Designing a nanobody against a bacterial truncated hemoglobin

The target is a bacterial group 1 truncated hemoglobin.

Target sequence: MAEQTLYERLGGTYGIGGAVDVLVDRLFANVSVNANEGVHAHHGDPANAPGYKFLVTAWTIEATGGPKCYPGQDMTKAHDQLAITSDQFDAVAFEIAATLNFLGVPGPEHREFMEIIESYRSQVVQA

Starting nanobody, numbered sequentially along the chain: QVQLQESGGGLVQPGGSLRLSCAASGTVFKYTDMGWYRQAPGKERELVASITMRGDTDYAESVEGRFTISRDNVKNTLYLQMNSLKPEDTAMYYCRDEYDKSWGQGTQVTVSS

Modelled complex:
Amino acid sequence: MAEQTLYERLGGTYGIGGAVDVLVDRLFANVSVNANEGVHAHHGDPANAPGYKFLVTAWTIEATGGPKCYPGQDMTKAHDQLAITSDQFDAVAFEIAATLNFLGVPGPEHREFMEIIESYRSQVVQA
Amino acid sequence: QVQLQESGGGLVQPGGSLRLSCAASGTVFKYTDMGWYRQAPGKERELVASITMRGDTDYAESVEGRFTISRDNVKNTLYLQMNSLKPEDTAMYYCRDEYDKSWGQGTQVTVSS
């Protein structure tokens, strides 16, 4: 029997796009996330929001087993100039987890997605 | 699936203290909210204390000031420190993973003069 990917269980492209729309707005408003100067510089211009939503949506589609569609830099290169600490990574991960709960994502899908997020810690954290 | 195992219950005199533990597995513990609940015979299960993944706590009025919830994300363990115990605290105590909605098996706390 075919097993559904996490991508499919999250509602595919449209479900993920809707979730990311909410997430990015919450990330842009999150004081702890914006404490990093490089992150704040990107979030300080609301014109960047559509691009960020696109990139995060594409990344999430691919990371969850959907089509290969992410056109951005790998996570190491995308973050190598930001000096992200483990605490700063945690701030983003907590907002992701809280957003998934806010949207009513069931426990198994919530858990699986957060495992994916945690697996990228070493690629993102430099300090 | 999420598995939760409570321990630390027992018999104690009024005014005494106990510390409950809840060991979690099958979850990314640091990314979930947790709660302690209790159920006395013939009563509905009630929330006693909760703690978010960020560490924010909340308590039932009947236990505030006497009970302290905490978590150790390295050991994947939830705690409840219960001080100044009263007979009305007698109940089966359960931990709960609030996102997965999983329960432990419970641990009995009995406060008897």
């Amino acid at each position: 029997m075919a097993e559904q990917t996490l991508y499919e269980r999250l509602g595919g492209t449209y479900g993920i796009g809707g979730a990311v729309d909410v997430l990015v707005d919450r990330l842009f408003a999150n004081v702890s996330v914006n404490a990093n100067e490089g992150v704040h510089a990107h979030h300080g211009d609301p014109a960047n929001a559509p691009g960020y939503k696109f990139l995060v949506t594409a990344w999430t589609i691919e990371a969850t087993g959907g089509p290969k569609c992410y056109p951005g830099q790998d996570m190491t290169k995308a973050h190598d100039q930001l000096a992200i600490t483990s605490d700063q990574f945690d701030a983003v991960a907590f907002e992701i987890a809280a957003t998934l709960n806010f949207l009513g994502v069931p426990g198994p899908e919530h858990r699986e997605f957060m495992e994916i997020i945690e697996s990228y810690r070493s690629q993102v954290v430099q300090a | 699936q999420v598995q939760l195992q409570e321990s630390g219950g027992g018999l104690v005199q009024p005014g005494g203290s106990l510390r409950l533990s809840c060991a979690a597995s099958g979850t990314v513990f640091k990314y979930t909210d947790m709660g302690w609940y209790r159920q006395a015979p013939g009563k509905e299960r009630e929330l006693v204390a909760s703690i978010t993944m960020r560490g924010d706590t909340d308590y039932a009025e009947s236990v505030e000031g006497r009970f302290t919830i905490s978590r150790d994300n390295v050991k994947n363990t939830l705690y409840l420190q219960m001080n100044s115990l009263k007979p009305e605290d007698t109940a089966m105590y359960y931990c709960r993973d609030e996102y997965d909605k999983s329960w432990g098996q419970g641990t009995q706390v009995t406060v008897s003069s």

The structures and effects described here are computed predictions, and none has been verified by measurement.

How does the nanobody edit Met53→Tyr/Tyr99→Asn look for binding? Very poor; predicted binding deteriorates sharply. In the starting design, Met53 in CDR2 lies against the target's Phe94, Ala97 and Ala98, while Tyr99 in CDR3 rests on the target's Asn101 and His110. The variant cannot be placed reliably on the target, so its contacts are unknown and this trial alone cannot apportion blame. The starting design remains the running best.

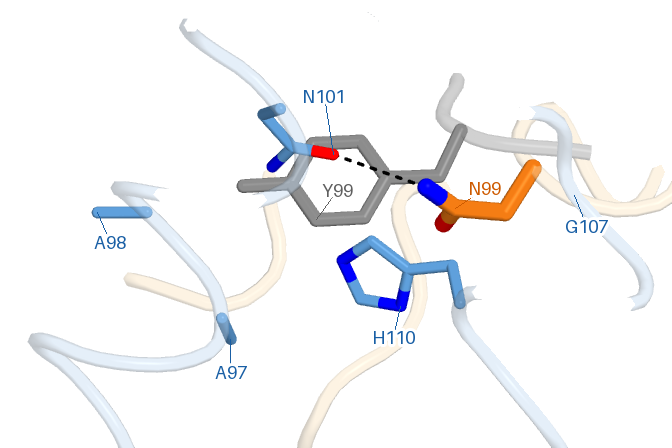
Tyr99→Asn near the target's Asn101 and His110, with the old side chain in gray, the new one in orange and target residues in blue. Each close-up shows one of several predicted models, with close polar atoms joined by dashes; the text follows the consensus of the predictions, so the two can differ.

Does Tyr99→Asn alone leave the target bound more firmly than the running best does? No, about as firmly, by prediction. The nanobody trades a ring lying against the target's Asn101 and His110 for a small amide that hydrogen-bonds to Asn101. In its CDR1, Lys30 gains a salt bridge to the target's Asp90, and Tyr31 reaches the target's Ala97. Gains and losses seem to balance, and the edit is not kept. Since Asn99 is tolerated, Tyr53 is the likelier cause of the previous loss.

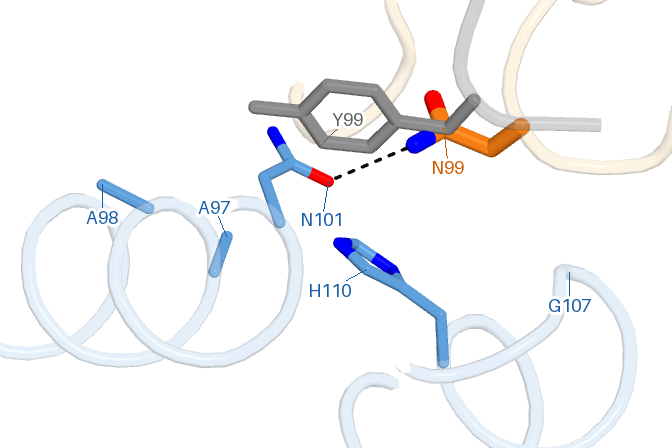
Tyr99→Asn beside the target's Asn101, Gly107 and His110.

Is binding impaired by Gly26→Asn/Asp100→Glu? Not at all; it is predicted to be enhanced. The nanobody's Gly26 in CDR1 only grazes the target's Arg111, whereas Asn26 settles against it. In CDR3, Glu100 keeps the salt bridge that Asp100 makes with Arg111 and also touches the target's Gly107.

Elsewhere, the nanobody's Val28 meets Arg111, Lys30 pairs with the target's Asp90 and Tyr31 reaches the target's Ala97, although its Arg54 leaves the target's Phe94. Enclosing Arg111 more fully may explain the gain, but this trial cannot divide the credit. Both edits enter the running best.

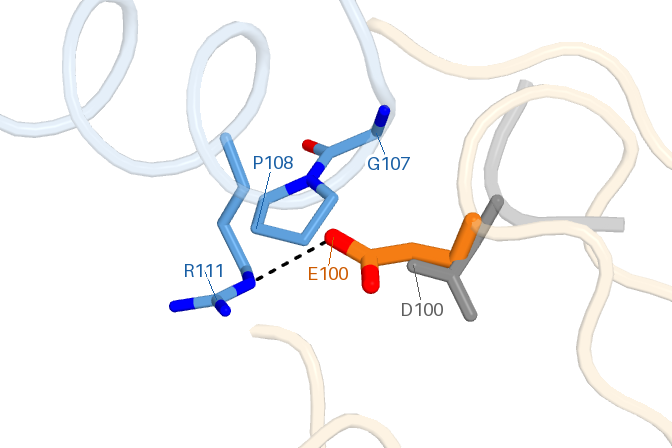
Asp100→Glu with the target's Gly107, Pro108 and Arg111.

How would Lys30→Arg/Arg54→Lys change the interaction with the target? It likely wouldn't change it, according to the model. The nanobody's Lys30 forms salt bridges with the target's Asp90 and Glu118. Arg30 keeps only the Asp90 bridge and still sits near the like charge of the target's Arg121. In CDR2, Lys54 makes no lasting contact, giving up Arg54's bridge to the target's Glu95. The nanobody's Glu100 also shifts from the target's Gly107 toward Arg111. The lost bridges may be worth little, as is common where water competes for charged groups. Neither edit is kept.

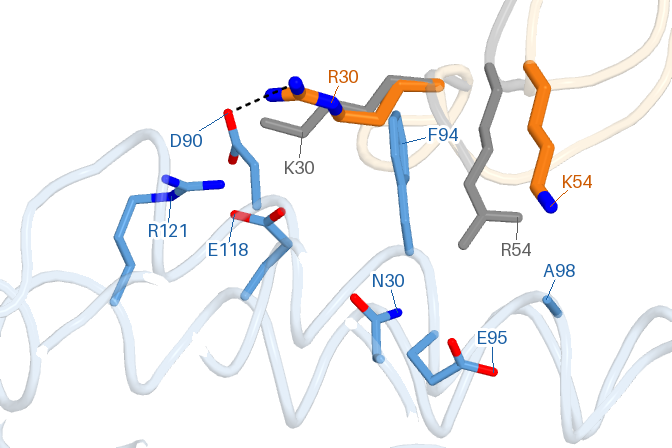
Lys30→Arg/Arg54→Lys among the target's Asp90, Glu95, Glu118 and Arg121.

How does Arg54→Phe look for binding? Promising: predicted binding improves. The nanobody again gives up its salt bridge to the target's Glu95, but now lays an aromatic ring against the target's Phe94. Its Glu100 again moves from the target's Gly107 to lie along Arg111. Lys54 comes with the same loss and shift but no benefit, so covering the nonpolar Phe94 is the probable source of the gain. Phe54 joins the running best.

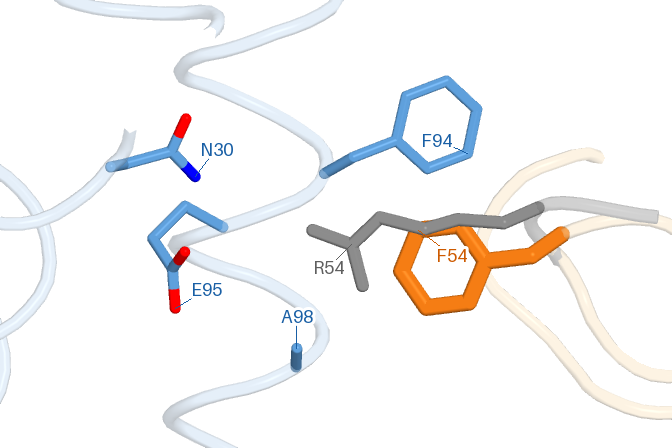
Arg54→Phe near the target's Phe94, Glu95 and Ala98.

Does Glu100→Asp leave the target bound more firmly than the running best does? No, less firmly in the prediction. The shorter acid still forms a salt bridge with the target's Arg111 but no longer lies along its side chain. The nanobody's Val28 also loses Arg111, though its Lys30 gains contact with the target's Phe94. With charge unchanged, glutamate's extra methylene appears to matter, which suggests that Glu100 contributed to the earlier paired gain. Glu100 stays.

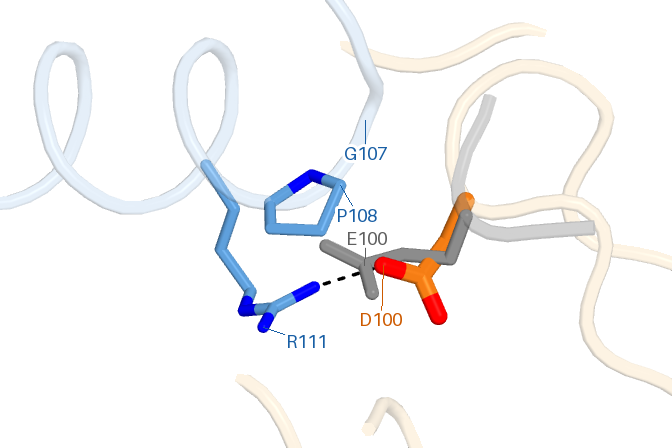
Glu100→Asp beside the target's Gly107, Pro108 and Arg111.

Is binding impaired by Glu100→Tyr? Yes, severely, in the model. The edit replaces the acid that pairs with the target's Arg111 with a bulky neutral ring, and no dependable bound arrangement emerges. Lost charge, added bulk or both could be responsible. The running best is unchanged.

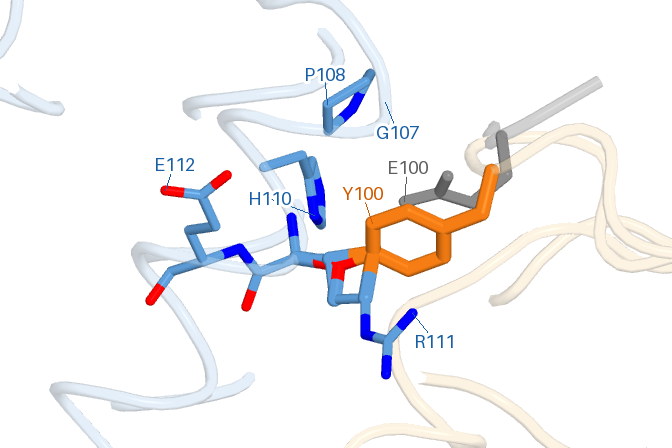
Glu100→Tyr near the target's Gly107, Pro108, His110 and Arg111.

How would Tyr31→Phe change the interaction with the target? It would be expected to weaken it. The nanobody's Tyr31 nestles among the target's Ala93, Phe94, Ala97 and Met114, and it touches and hydrogen-bonds to Glu118. Phe31 retains the nonpolar contacts but, lacking the hydroxyl, loses Glu118. The nanobody's Lys30 also loses its bridge to Glu118, and its Val28 slips off the target's Arg111. The hydroxyl therefore seems to help hold CDR1 in position, and Tyr31 is retained.

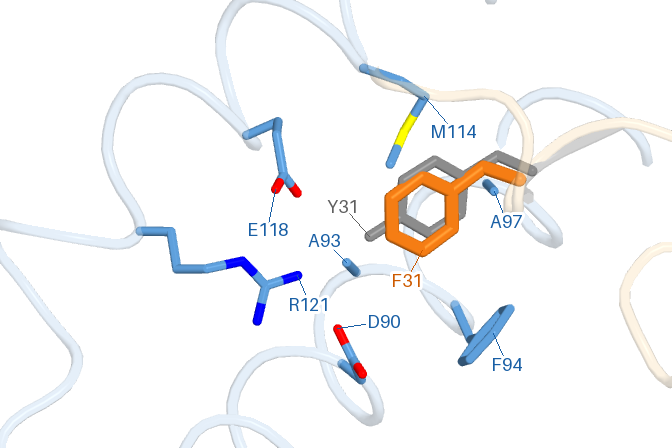
Tyr31→Phe among the target's Ala93, Phe94, Ala97, Met114 and Glu118.

How does Met53→Phe look for binding? Very poor; computed binding falls steeply. Both side chains touch the target's Phe94, Ala97 and Ala98, so the contacts do not explain the loss. Perhaps flexible methionine follows this helical surface in a way a rigid ring cannot, which would also fit the earlier result with Tyr53. Met53 stays.

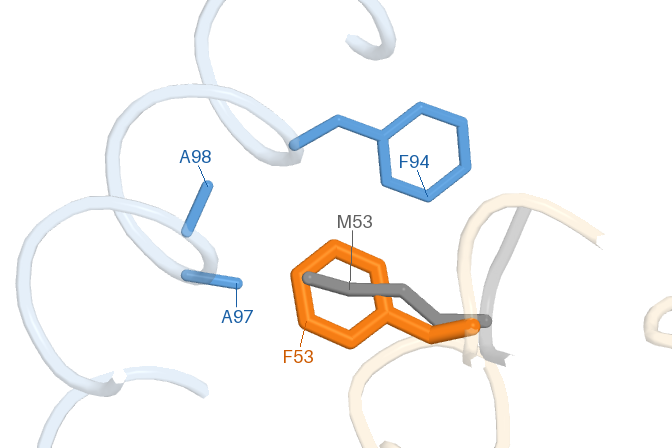
Met53→Phe against the target's Phe94, Ala97 and Ala98.

Does Tyr99→Asn, made now alongside Asn26, Phe54 and Glu100, leave the target bound more firmly than the running best does? Yes, the model has it bound more firmly. As before, the ring's contacts with the target's Asn101 and His110 give way to a hydrogen bond with Asn101. This time the backbone of Asn99 also hydrogen-bonds to the backbone of the target's Gly107, and the neighboring Glu100 regains contact with Gly107. The smaller residue may let CDR3 sit closer in this setting, so an edit that was neutral earlier can be worth revisiting. Asn99 is carried forward.

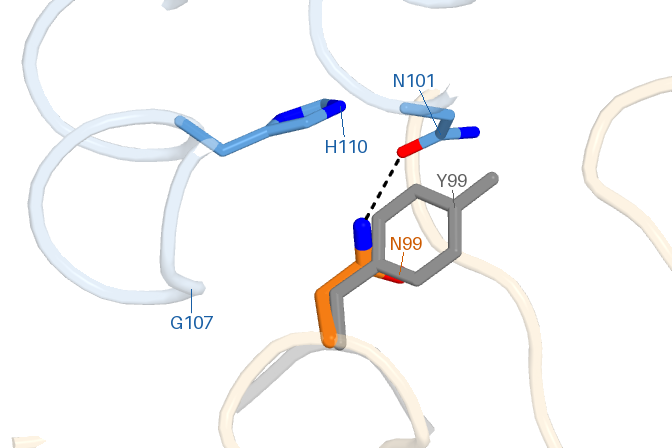
Tyr99→Asn with the target's Asn101, Gly107 and His110.

Is binding impaired by Tyr31→His? Yes, it is predicted to be greatly impaired. His31 still touches the target's Ala93, Phe94, Ala97 and Met114 and even hydrogen-bonds to Glu118, so the contacts offer no clear reason. A smaller, more polar ring may be a poor cover for this nonpolar patch. Together with the Phe31 result, this suggests that the site favors both tyrosine's ring and its hydroxyl. The edit is dropped.

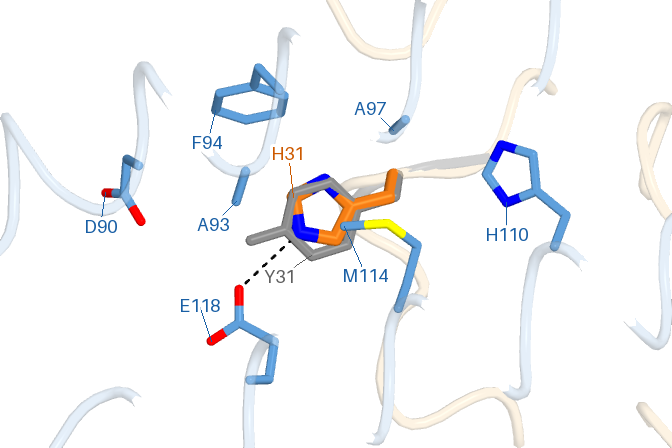
Tyr31→His among the target's Ala93, Phe94, Ala97, Met114 and Glu118.

How would Tyr31→Asp/Glu100→Asn change the interaction with the target? It would weaken it greatly, by prediction. The model finds no trustworthy placement for this variant. Asp31 would bring a negative charge to a nonpolar patch beside the target's acidic Glu118, and Asn100 cannot form a salt bridge with the target's Arg111. Either could be harmful, but their effects are not separated, and neither is kept.

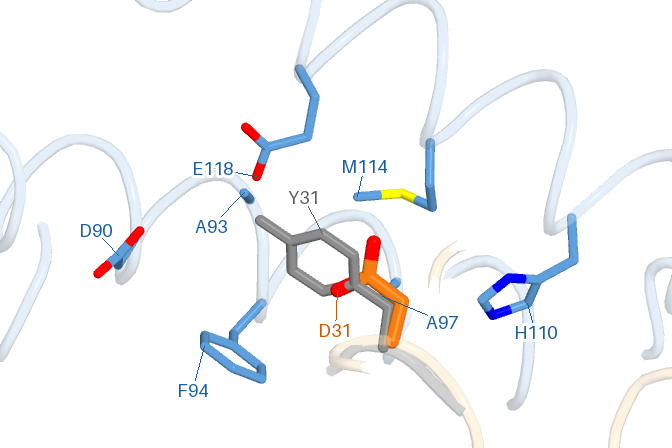
Tyr31→Asp, with the variant laid onto the earlier design's pose, near the target's Phe94, Met114 and Glu118.

How does Lys30→Arg/Met53→Phe look for binding? Poor; modelled binding deteriorates. Arg30 again keeps the bridge to the target's Asp90, loses the one to Glu118 and remains near Arg121. Phe53 touches the same target residues as methionine, namely Phe94, Ala97 and Ala98. Phe53 is the stronger suspect, since it is harmful alone while Arg30 appeared in a neutral pair. The running best stands.

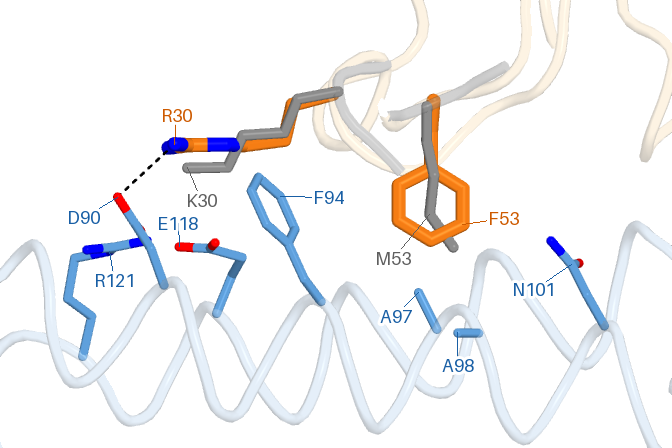
Lys30→Arg/Met53→Phe near the target's Asp90, Phe94, Ala97, Ala98, Glu118 and Arg121.

With Asn99 in place, does Glu100→Tyr leave the target bound more firmly than the running best does? No, far less firmly, the model predicts. Here Glu100 touches the target's Gly107, Pro108 and Arg111 and pairs with Arg111's charge. Tyr100 still lies against Gly107 and Pro108 but loses Arg111 altogether. This points to Arg111 as the partner that matters most at this position, and Glu100 is retained.

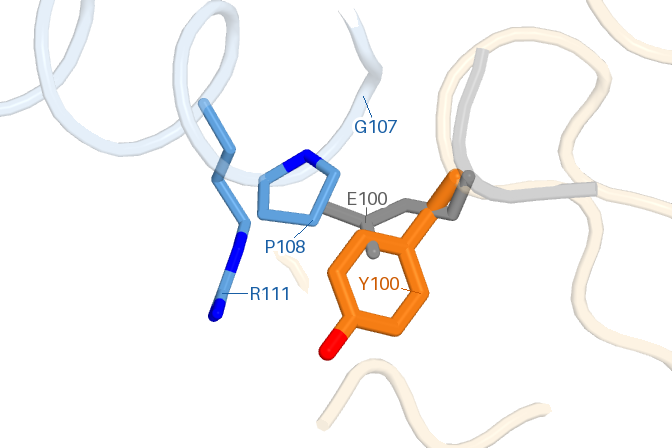
Glu100→Tyr with the target's Gly107, Pro108 and Arg111.

Is binding impaired by Asn99→Trp? Yes, the computed loss is large. Trp99 leans on the target's Asn101, but the hydrogen bonds to Asn101 and the Gly107 backbone disappear. The nanobody's Glu100 also loses the target's Gly107 and Pro108. Tyrosine is workable here, but the still larger indole probably holds CDR3 away from the surface. Asn99 stays.

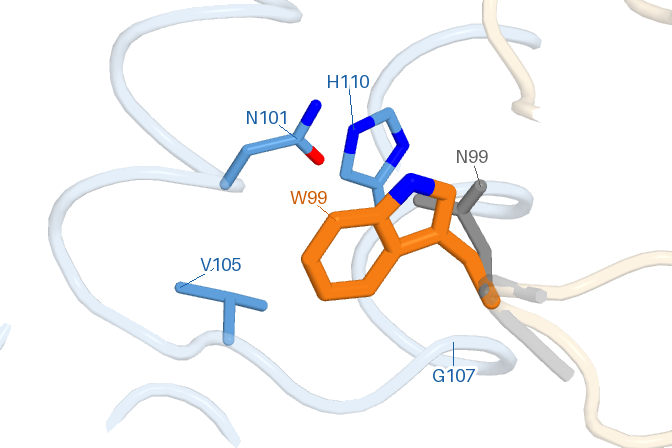
Asn99→Trp near the target's Asn101, Gly107 and His110.

How would Val28→Phe change the interaction with the target? It would be expected to weaken it severely. The nanobody's Val28 in CDR1 fits against the target's Arg111, Met114 and Glu115, whereas the variant has no reliable bound structure. A space suited to valine may simply be too tight for a phenyl ring. The edit is discarded.

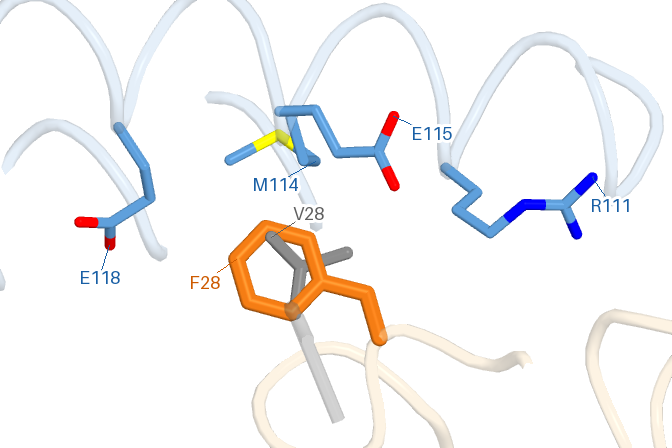
Val28→Phe beside the target's Arg111, Met114, Glu115 and Glu118.

How does Tyr31→Met/Asn99→Thr look for binding? Very poor; predicted binding drops sharply. The model cannot settle on a placement, so the new contacts are unknown. Met31 lacks tyrosine's ring and the hydroxyl that reaches the target's Glu118, while the shorter, branched Thr99 might not reach the target's Asn101. Neither edit is isolated, and neither is kept.

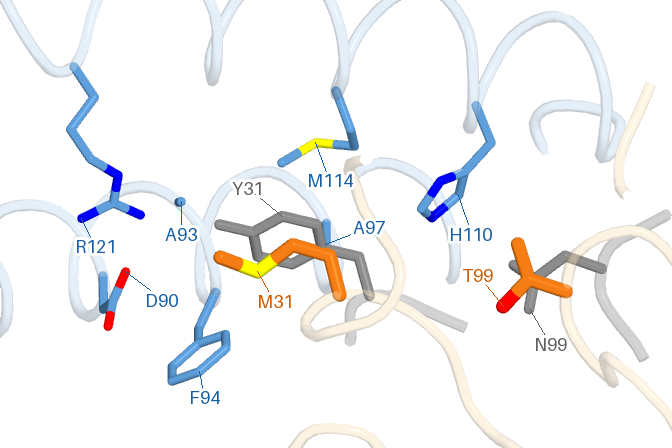
Tyr31→Met/Asn99→Thr, with the target's Ala93, Phe94, Ala97, His110 and Met114.

The best design overall carries Gly26→Asn/Arg54→Phe/Tyr99→Asn/Asp100→Glu. It is predicted to bind far better than the starting nanobody, with a confidently modelled interface.

Its sequence is: QVQLQESGGGLVQPGGSLRLSCAASNTVFKYTDMGWYRQAPGKERELVASITMFGDTDYAESVEGRFTISRDNVKNTLYLQMNSLKPEDTAMYYCRDENEKSWGQGTQVTVSS

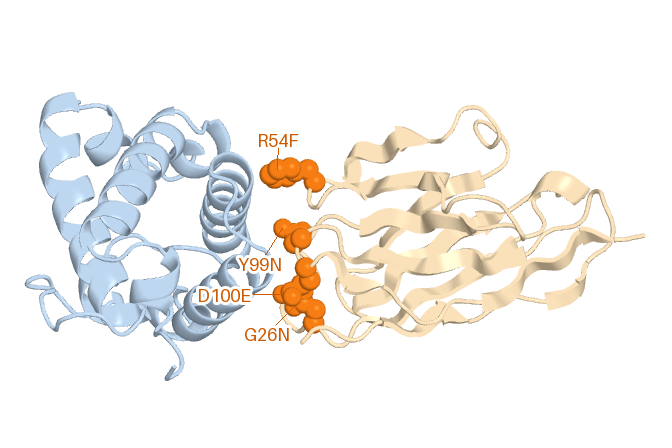
The whole final complex, with the target in pale blue, the nanobody in pale orange and side chains that differ from the start as orange spheres.

For this target, the predictions favor a binder that covers the nonpolar helical patch around Phe94 and surrounds Arg111. On the patch, they favor tyrosine at nanobody position 31, with its ring against the target's Ala93, Phe94, Ala97 and Met114 and its hydroxyl reaching Glu118. Beside it, they favor flexible methionine at 53 and phenylalanine at 54, both against the target's Phe94 and Ala98.

Around the target's Arg111, they favor the charge and reach of glutamate at nanobody position 100 and compact valine at 28. Asparagine at 26 also touches Arg111, though it is never tested alone. Once the other favored edits are present, asparagine suits position 99, hydrogen-bonding to the target's Asn101 while its backbone meets Gly107. Lysine at 30 bridges to the target's Asp90 and Glu118, and arginine shows no advantage there.

The predictions argue against aromatic rings at nanobody positions 28, 53 and 100, tryptophan at 99, shortening the acid at 100, and every replacement tried for Tyr31.